# Reading a nanobody interface on a HicB-like antitoxin

The binder covers a helix and a neighboring strand edge on its target, a HicB-like antitoxin domain-containing protein from the Patescibacteria group. It is a nanobody of 121 residues. All structures here are models, and the effects on binding are estimates that no experiment has tested.

Target sequence: MSKNVEYRIEYEIDKETAQVTATVPELNHVSSFGDSFAEAESNVKEAALGYLEMLAKTQHEVPKPAFQTEGTYLKLFIPKIA

Starting nanobody: EVQLVESGGGLVQPGGSLRLSCAASGSISNINIQAWYRQAPGKGRELVAGILSDGDTGYADSVKGRFTISRDNAKNTLYLQMNSLRPEDTAVYYCAFYILETVEETIALYWGQGTLVTVSS

Backbone model:
Amino acid sequence: MSKNVEYRIEYEIDKETAQVTATVPELNHVSSFGDSFAEAESNVKEAALGYLEMLAKTQHEVPKPAFQTEGTYLKLFIPKIA
Amino acid sequence: EVQLVESGGGLVQPGGSLRLSCAASGSISNINIQAWYRQAPGKGRELVAGILSDGDTGYADSVKGRFTISRDNAKNTLYLQMNSLRPEDTAVYYCAFYILETVEETIALYWGQGTLVTVSS
């Protein structure tokens, strides 16, 4: 079954290179980076969706979104949840 | 620093077989997920098959029973055995590894450059 889920996303900026790293702690700290917040978010969304799809296809439970807390959230649509 | 290289693509007739390989090079500590994706002309990239670190496998419905994913952990090499190939299997096939970055304690996704599979009479 498909569903919408939200996971907290954290950003870190390398002060020397200005590279932005985006990490999703609830998805086993899946991360990616970019030259901007938007690029890092897009790249981590791709990685997070692939990670979730693999959990679903192997009949593992996807992590439940954490209780709502302060922060930025990545909204994902998971097309096939077992 | 990690590079993935696919091989084994080519032209094959319907009903034929191919075996794809994906070799990883560089310093690799732990591989969390290894997967094959494909992208047909004019379509988005889709998951074909994957294998988790614990050995559990998953397949797209369209390839179940025809494709088999396997790996050789000693060589950091991923395989896809494709049998009973159909014209709709025509695509560029990509391997993808989710690798633990031990210093950052994060899991990063790496892509290969792709290998073309054409199924046509």

Numbering is sequential along each chain and follows no antibody scheme. The nanobody's CDR1, CDR2 and framework meet the target's helix, while CDR3 reaches both helix and strand. Each variant makes one replacement in the current lead, initially the starting design.

## 1. Gly50Arg

Binder Gly50, in CDR2, only grazes target Met54. With Gly50Arg in place, the binder is predicted to underperform the current lead by a wide margin. No reliable pose emerges, probably because arginine finds no room so close to the helix.

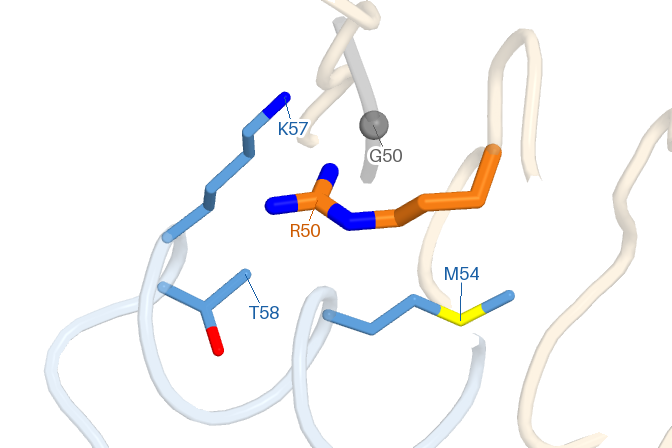
Gly50Arg beside target Met54, Lys57 and Thr58, with the old side chain gray, the new one orange and target residues blue. Only one of the repeated predictions is pictured each time, with dashes for its possible hydrogen bonds; a bond that most other predictions lack is treated as absent in the text.

## 2. Ile107Arg

Binder Ile107, in CDR3, packs against target Asn28 and Val30 and forms backbone-to-backbone hydrogen bonds with His29 and Ser31. Binding-wise, the Ile107Arg variant is predicted to be severely impaired. It cannot be placed with confidence, which suggests that a long, charged side chain suits this strand pairing poorly.

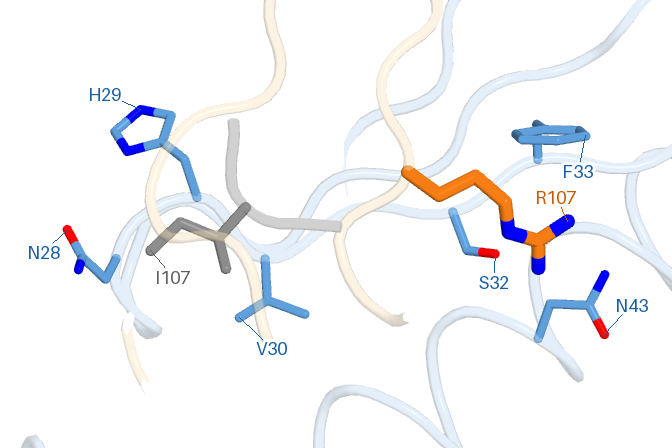
Ile107Arg laid onto the earlier design's pose, near target Asn28, His29, Val30, Ser32, Phe33 and Asn43.

## 3. Glu104Thr

Binder Glu104, in CDR3, has no persistent target contact. The predicted binding verdict for Glu104Thr is steady. Threonine makes no lasting contact either, so there seems little to gain or lose. The current lead stays.

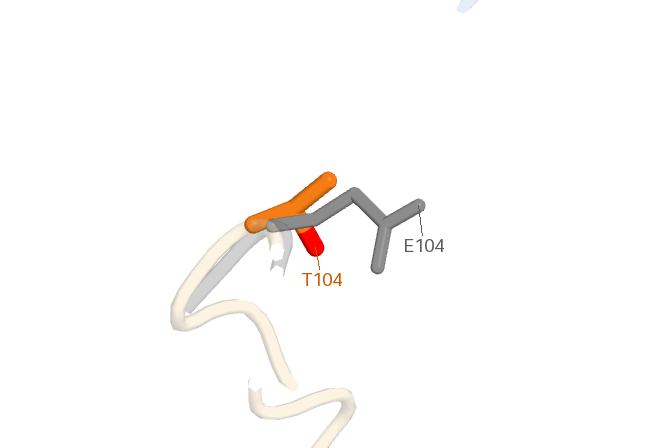
Glu104Thr, with no target residue close enough to draw.

## 4. Ile33Phe

Binder Ile33, in CDR1, rests against target Tyr51 and Met54. Ile33Phe is expected to weaken binding greatly. The model yields no trustworthy pose. Both residues are hydrophobic, so the likely problem is the shape of a broad, rigid ring.

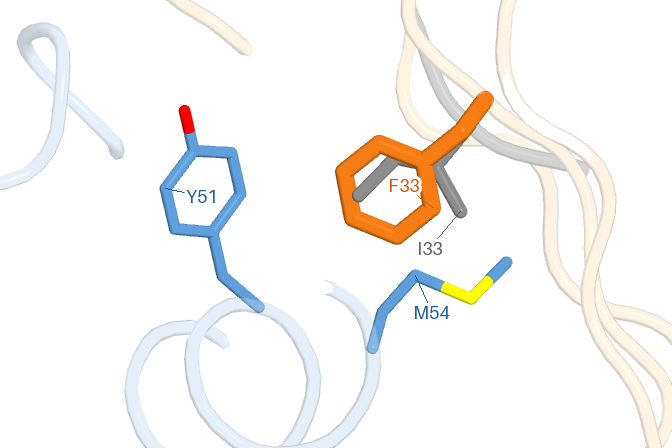
Ile33Phe beside target Tyr51 and Met54.

## 5. Thr106Pro

Binder Thr106, in CDR3, lies against target His29 and Ser31 and hydrogen-bonds to the latter. With Thr106Pro in place, the binder is predicted to underperform the current lead. Its placement becomes uncertain. Proline restricts the backbone and may disturb the strand pairing at neighboring binder Ile107.

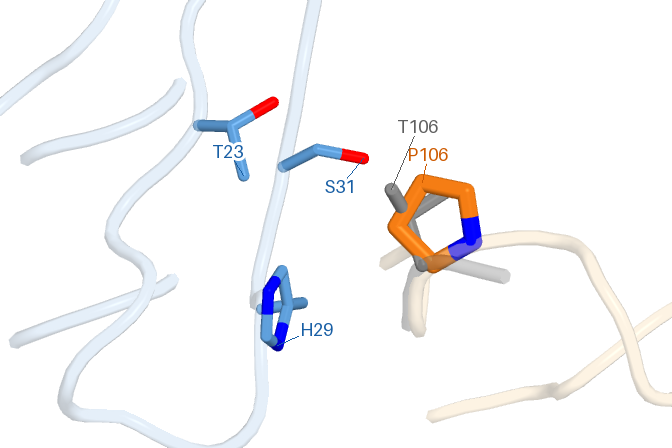
Thr106Pro beside target Thr23, His29 and Ser31.

## 6. Ile107Val

Binder Ile107 lies along the target's strand edge, from Asn28 to Ser31. Binding-wise, the Ile107Val variant is predicted to be essentially unchanged. Valine keeps the same packing and backbone hydrogen bonds, presumably because it too is hydrophobic, β-branched and well suited to a strand. The current lead retains isoleucine.

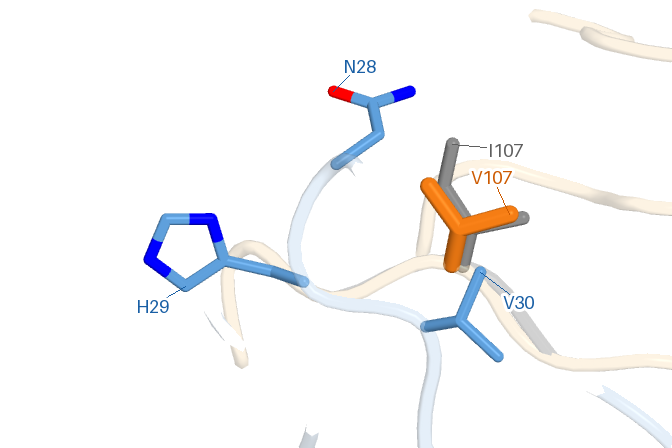
Ile107Val beside target Asn28, His29 and Val30.

## 7. Thr106Lys

Binder Thr106 touches target His29 and hydrogen-bonds to Ser31. For Thr106Lys, the predicted verdict is improved binding, and this variant becomes the current lead. Lysine packs against target Thr23 and Ser31 and forms a salt bridge with Glu12. Reaching that charge appears to more than repay the lost hydrogen bond.

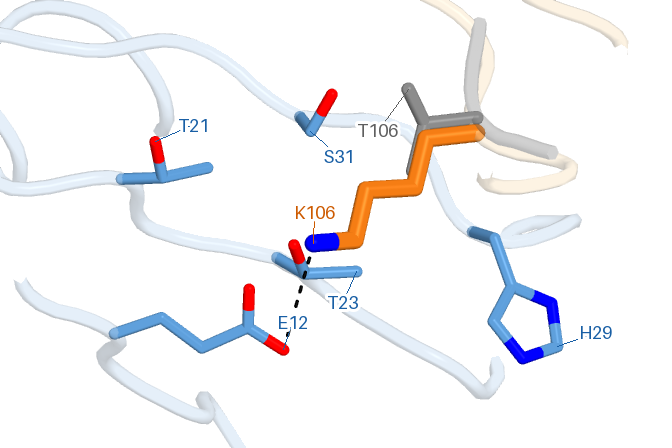
Thr106Lys among target Glu12, Thr21, Thr23, His29 and Ser31.

## 8. Asp54Thr

Binder Asp54, in CDR2, hydrogen-bonds to target His60. Asp54Thr is expected to leave binding about as it is. Threonine has no stable contact, and binder Leu52 loses its packing on His60, but binder Asp56 gains a hydrogen bond to that histidine, perhaps compensating. The current lead keeps Asp54.

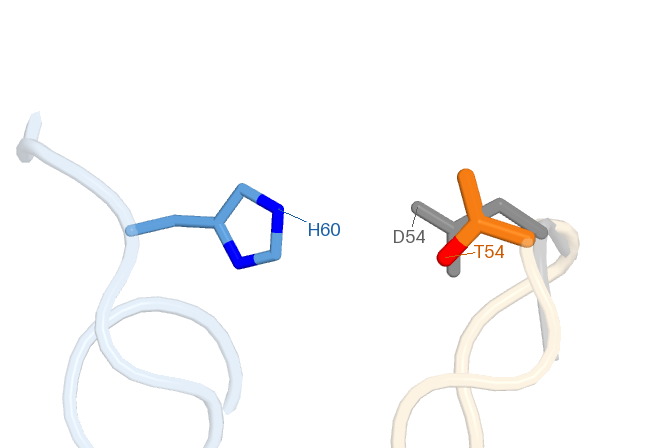
Asp54Thr beside target His60.

## 9. Gly58Ala

Binder Gly58, in CDR2, just brushes target Lys57 and Thr58. With Gly58Ala in place, the binder is predicted to outperform the current lead, and it takes over that role. Alanine packs against target Met54 and Lys57, and binder Leu47 picks up a Lys57 contact also seen in the starting design. The added methyl group probably fills a small gap against the helix.

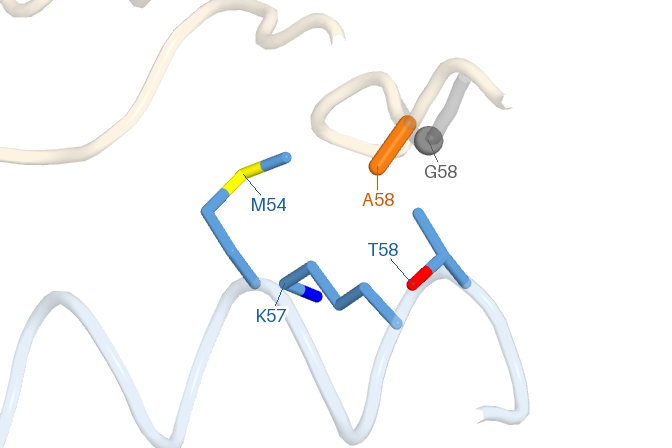
Gly58Ala beside target Met54, Lys57 and Thr58.

## 10. Tyr98Phe

Binder Tyr98, in CDR3, packs against target Ala47 and Tyr51 and hydrogen-bonds to their backbone. Binding-wise, the Tyr98Phe variant is predicted to be impaired. The ring still touches both residues, and now target Gly50 too, but the hydrogen bonding is gone. Since only the hydroxyl is removed, that group likely helps anchor the binder.

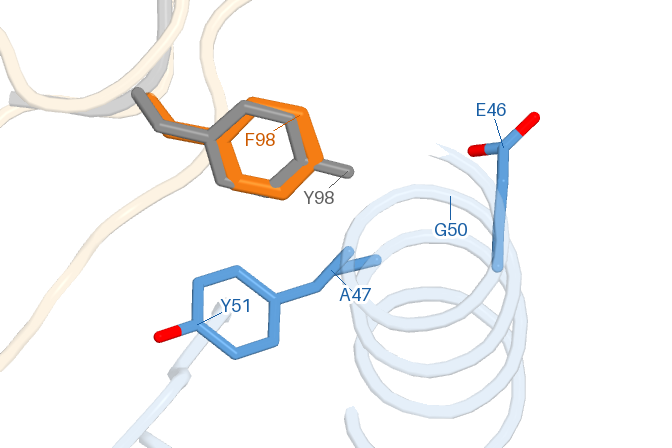
Tyr98Phe beside target Glu46, Ala47, Gly50 and Tyr51.

## 11. Asp56Ser

Binder Asp56, in CDR2, leans on target Thr58 and His60. The predicted binding verdict for Asp56Ser is steady. Serine touches only Thr58, suggesting that neither the charge nor the His60 contact contributes much here. The current lead stays.

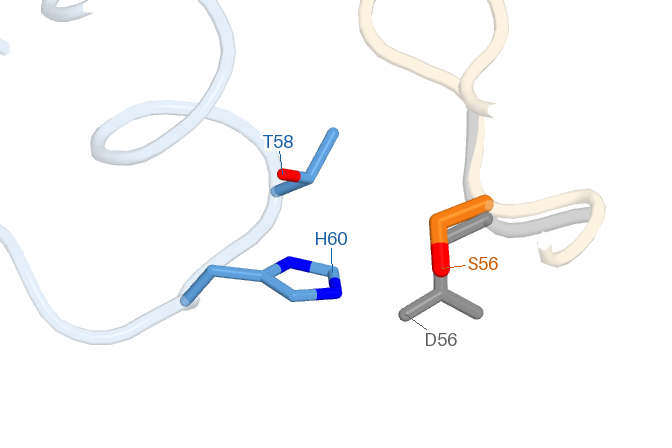
Asp56Ser beside target Thr58 and His60.

## 12. Ala108Phe

Binder Ala108, in CDR3, scarcely reaches target Ser31. Ala108Phe is expected to improve binding, and it joins Lys106 and Ala58 in the current lead. The ring spreads over target Thr21, Ser31, Ser32 and Phe33, probably burying strand surface that alanine leaves uncovered.

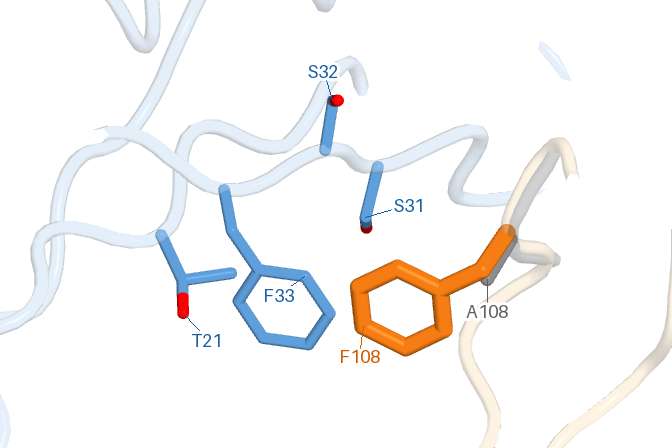
Ala108Phe beside target Thr21, Ser31, Ser32 and Phe33.

## 13. Ile33Tyr

Binder Ile33 packs against Tyr51 and Met54 on the target's helix. With Ile33Tyr in place, the binder is predicted to underperform the current lead. Tyrosine touches the same residues, so the contacts alone do not explain the loss. Together with the phenylalanine result, it suggests that aromatic rings fit here less well than isoleucine.

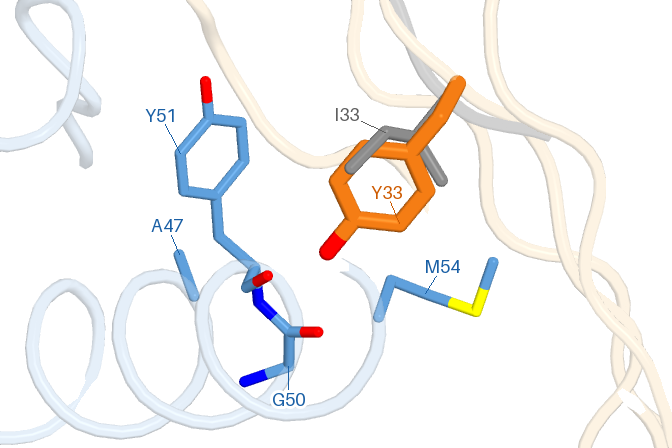
Ile33Tyr beside target Ala47, Gly50, Tyr51 and Met54.

## 14. Asn32Glu

Binder Asn32, in CDR1, makes glancing contact with target Asn28 and Tyr51. Binding-wise, the Asn32Glu variant is predicted to be about the same. Glutamate finds no regular partner, so this position seems peripheral. The current lead retains asparagine.

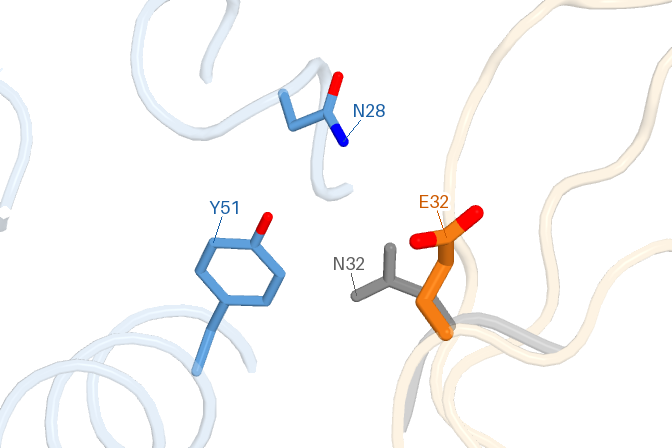
Asn32Glu near target Asn28 and Tyr51.

## 15. Ile107Gly

Binder Ile107 combines packing on target Asn28 and Val30 with backbone bonds to His29 and Ser31. For Ile107Gly, the predicted verdict is much worse binding. No dependable pose is found. Glycine could in principle make the same backbone bonds, but it removes the packing and loosens the chain, so the pairing probably needs a side chain like isoleucine or valine.

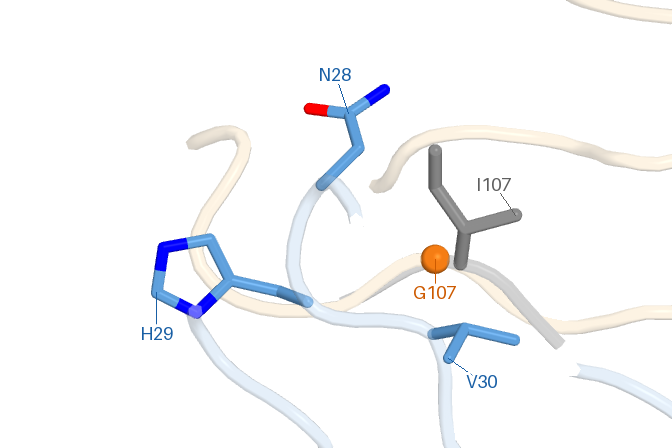
Ile107Gly beside target Asn28, His29 and Val30.

## 16. Glu101Asp

Binder Glu101, in CDR3, holds no lasting contact with the target. Glu101Asp is expected to leave binding much as it is. Aspartate also stays clear, and although binder Glu104 now sits near the like-charged target Glu12, there is no evident cost. The current lead stays.

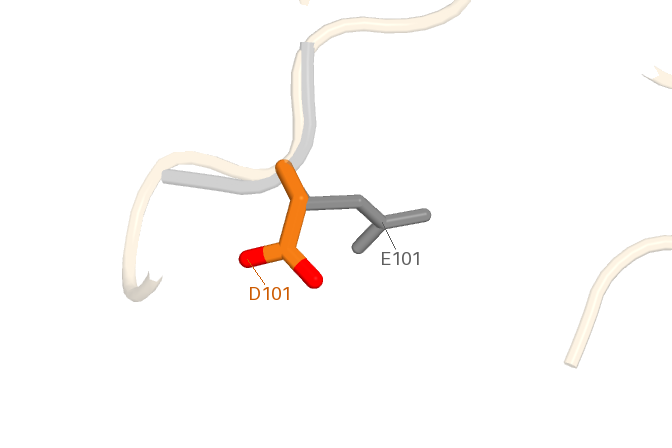
Glu101Asp, with no target residue within drawing range.

## 17. Glu105Gly

Binder Glu105, in CDR3, only skims target His29. With Glu105Gly in place, the binder is predicted to match the current lead, which is retained. Glycine lightly touches target Asn28 and His29, and binder Glu104 again approaches target Glu12. The glutamate side chain at 105 apparently adds little.

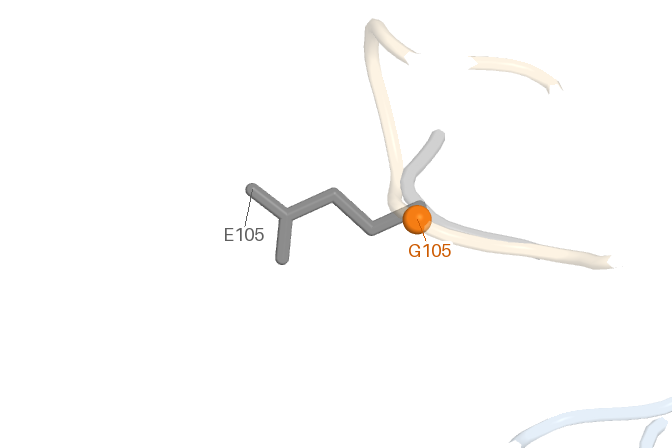
Glu105Gly, with no target residue near enough to show.

## What this target wants from a binder

The best design carries Thr106Lys, Gly58Ala and Ala108Phe. It is predicted to bind far better than the starting nanobody, with a confidently modeled interface.

Final nanobody: EVQLVESGGGLVQPGGSLRLSCAASGSISNINIQAWYRQAPGKGRELVAGILSDGDTAYADSVKGRFTISRDNAKNTLYLQMNSLRPEDTAVYYCAFYILETVEEKIFLYWGQGTLVTVSS

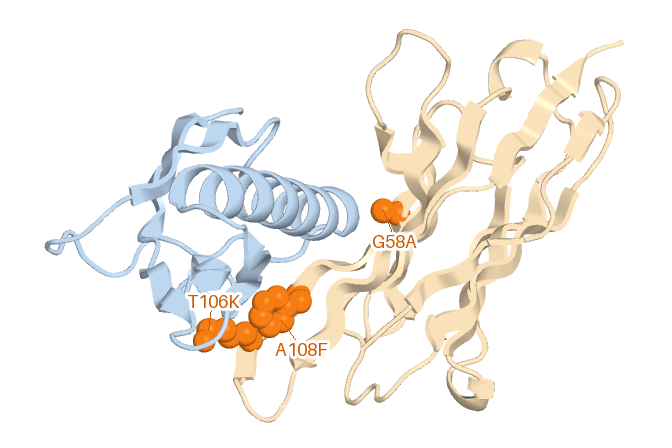
The final complex, with the target pale blue, the binder pale orange and side chains that differ from the start as orange spheres.

Along the target's strand edge, the predictions favor lysine at binder position 106 to reach target Glu12, isoleucine or valine at 107 to support backbone pairing, and phenylalanine at 108 to cover the surface near target Phe33.

Against the helix, they favor compact side chains around target Met54, with isoleucine at binder position 33, glycine at 50 and alanine at 58. Binder Tyr98 does better with its hydroxyl, which bonds to the target backbone. Binder Leu47, Leu52, Leu109 and Trp111 add packing, and Arg45 forms a salt bridge with target Glu46, but none of these is varied.

Binder positions 32, 54, 56, 101, 104 and 105 each tolerate the one replacement tried, without predicted gain. The predictions argue against aromatic rings at 33, arginine at 50, phenylalanine at 98, proline at 106, and arginine or glycine at 107.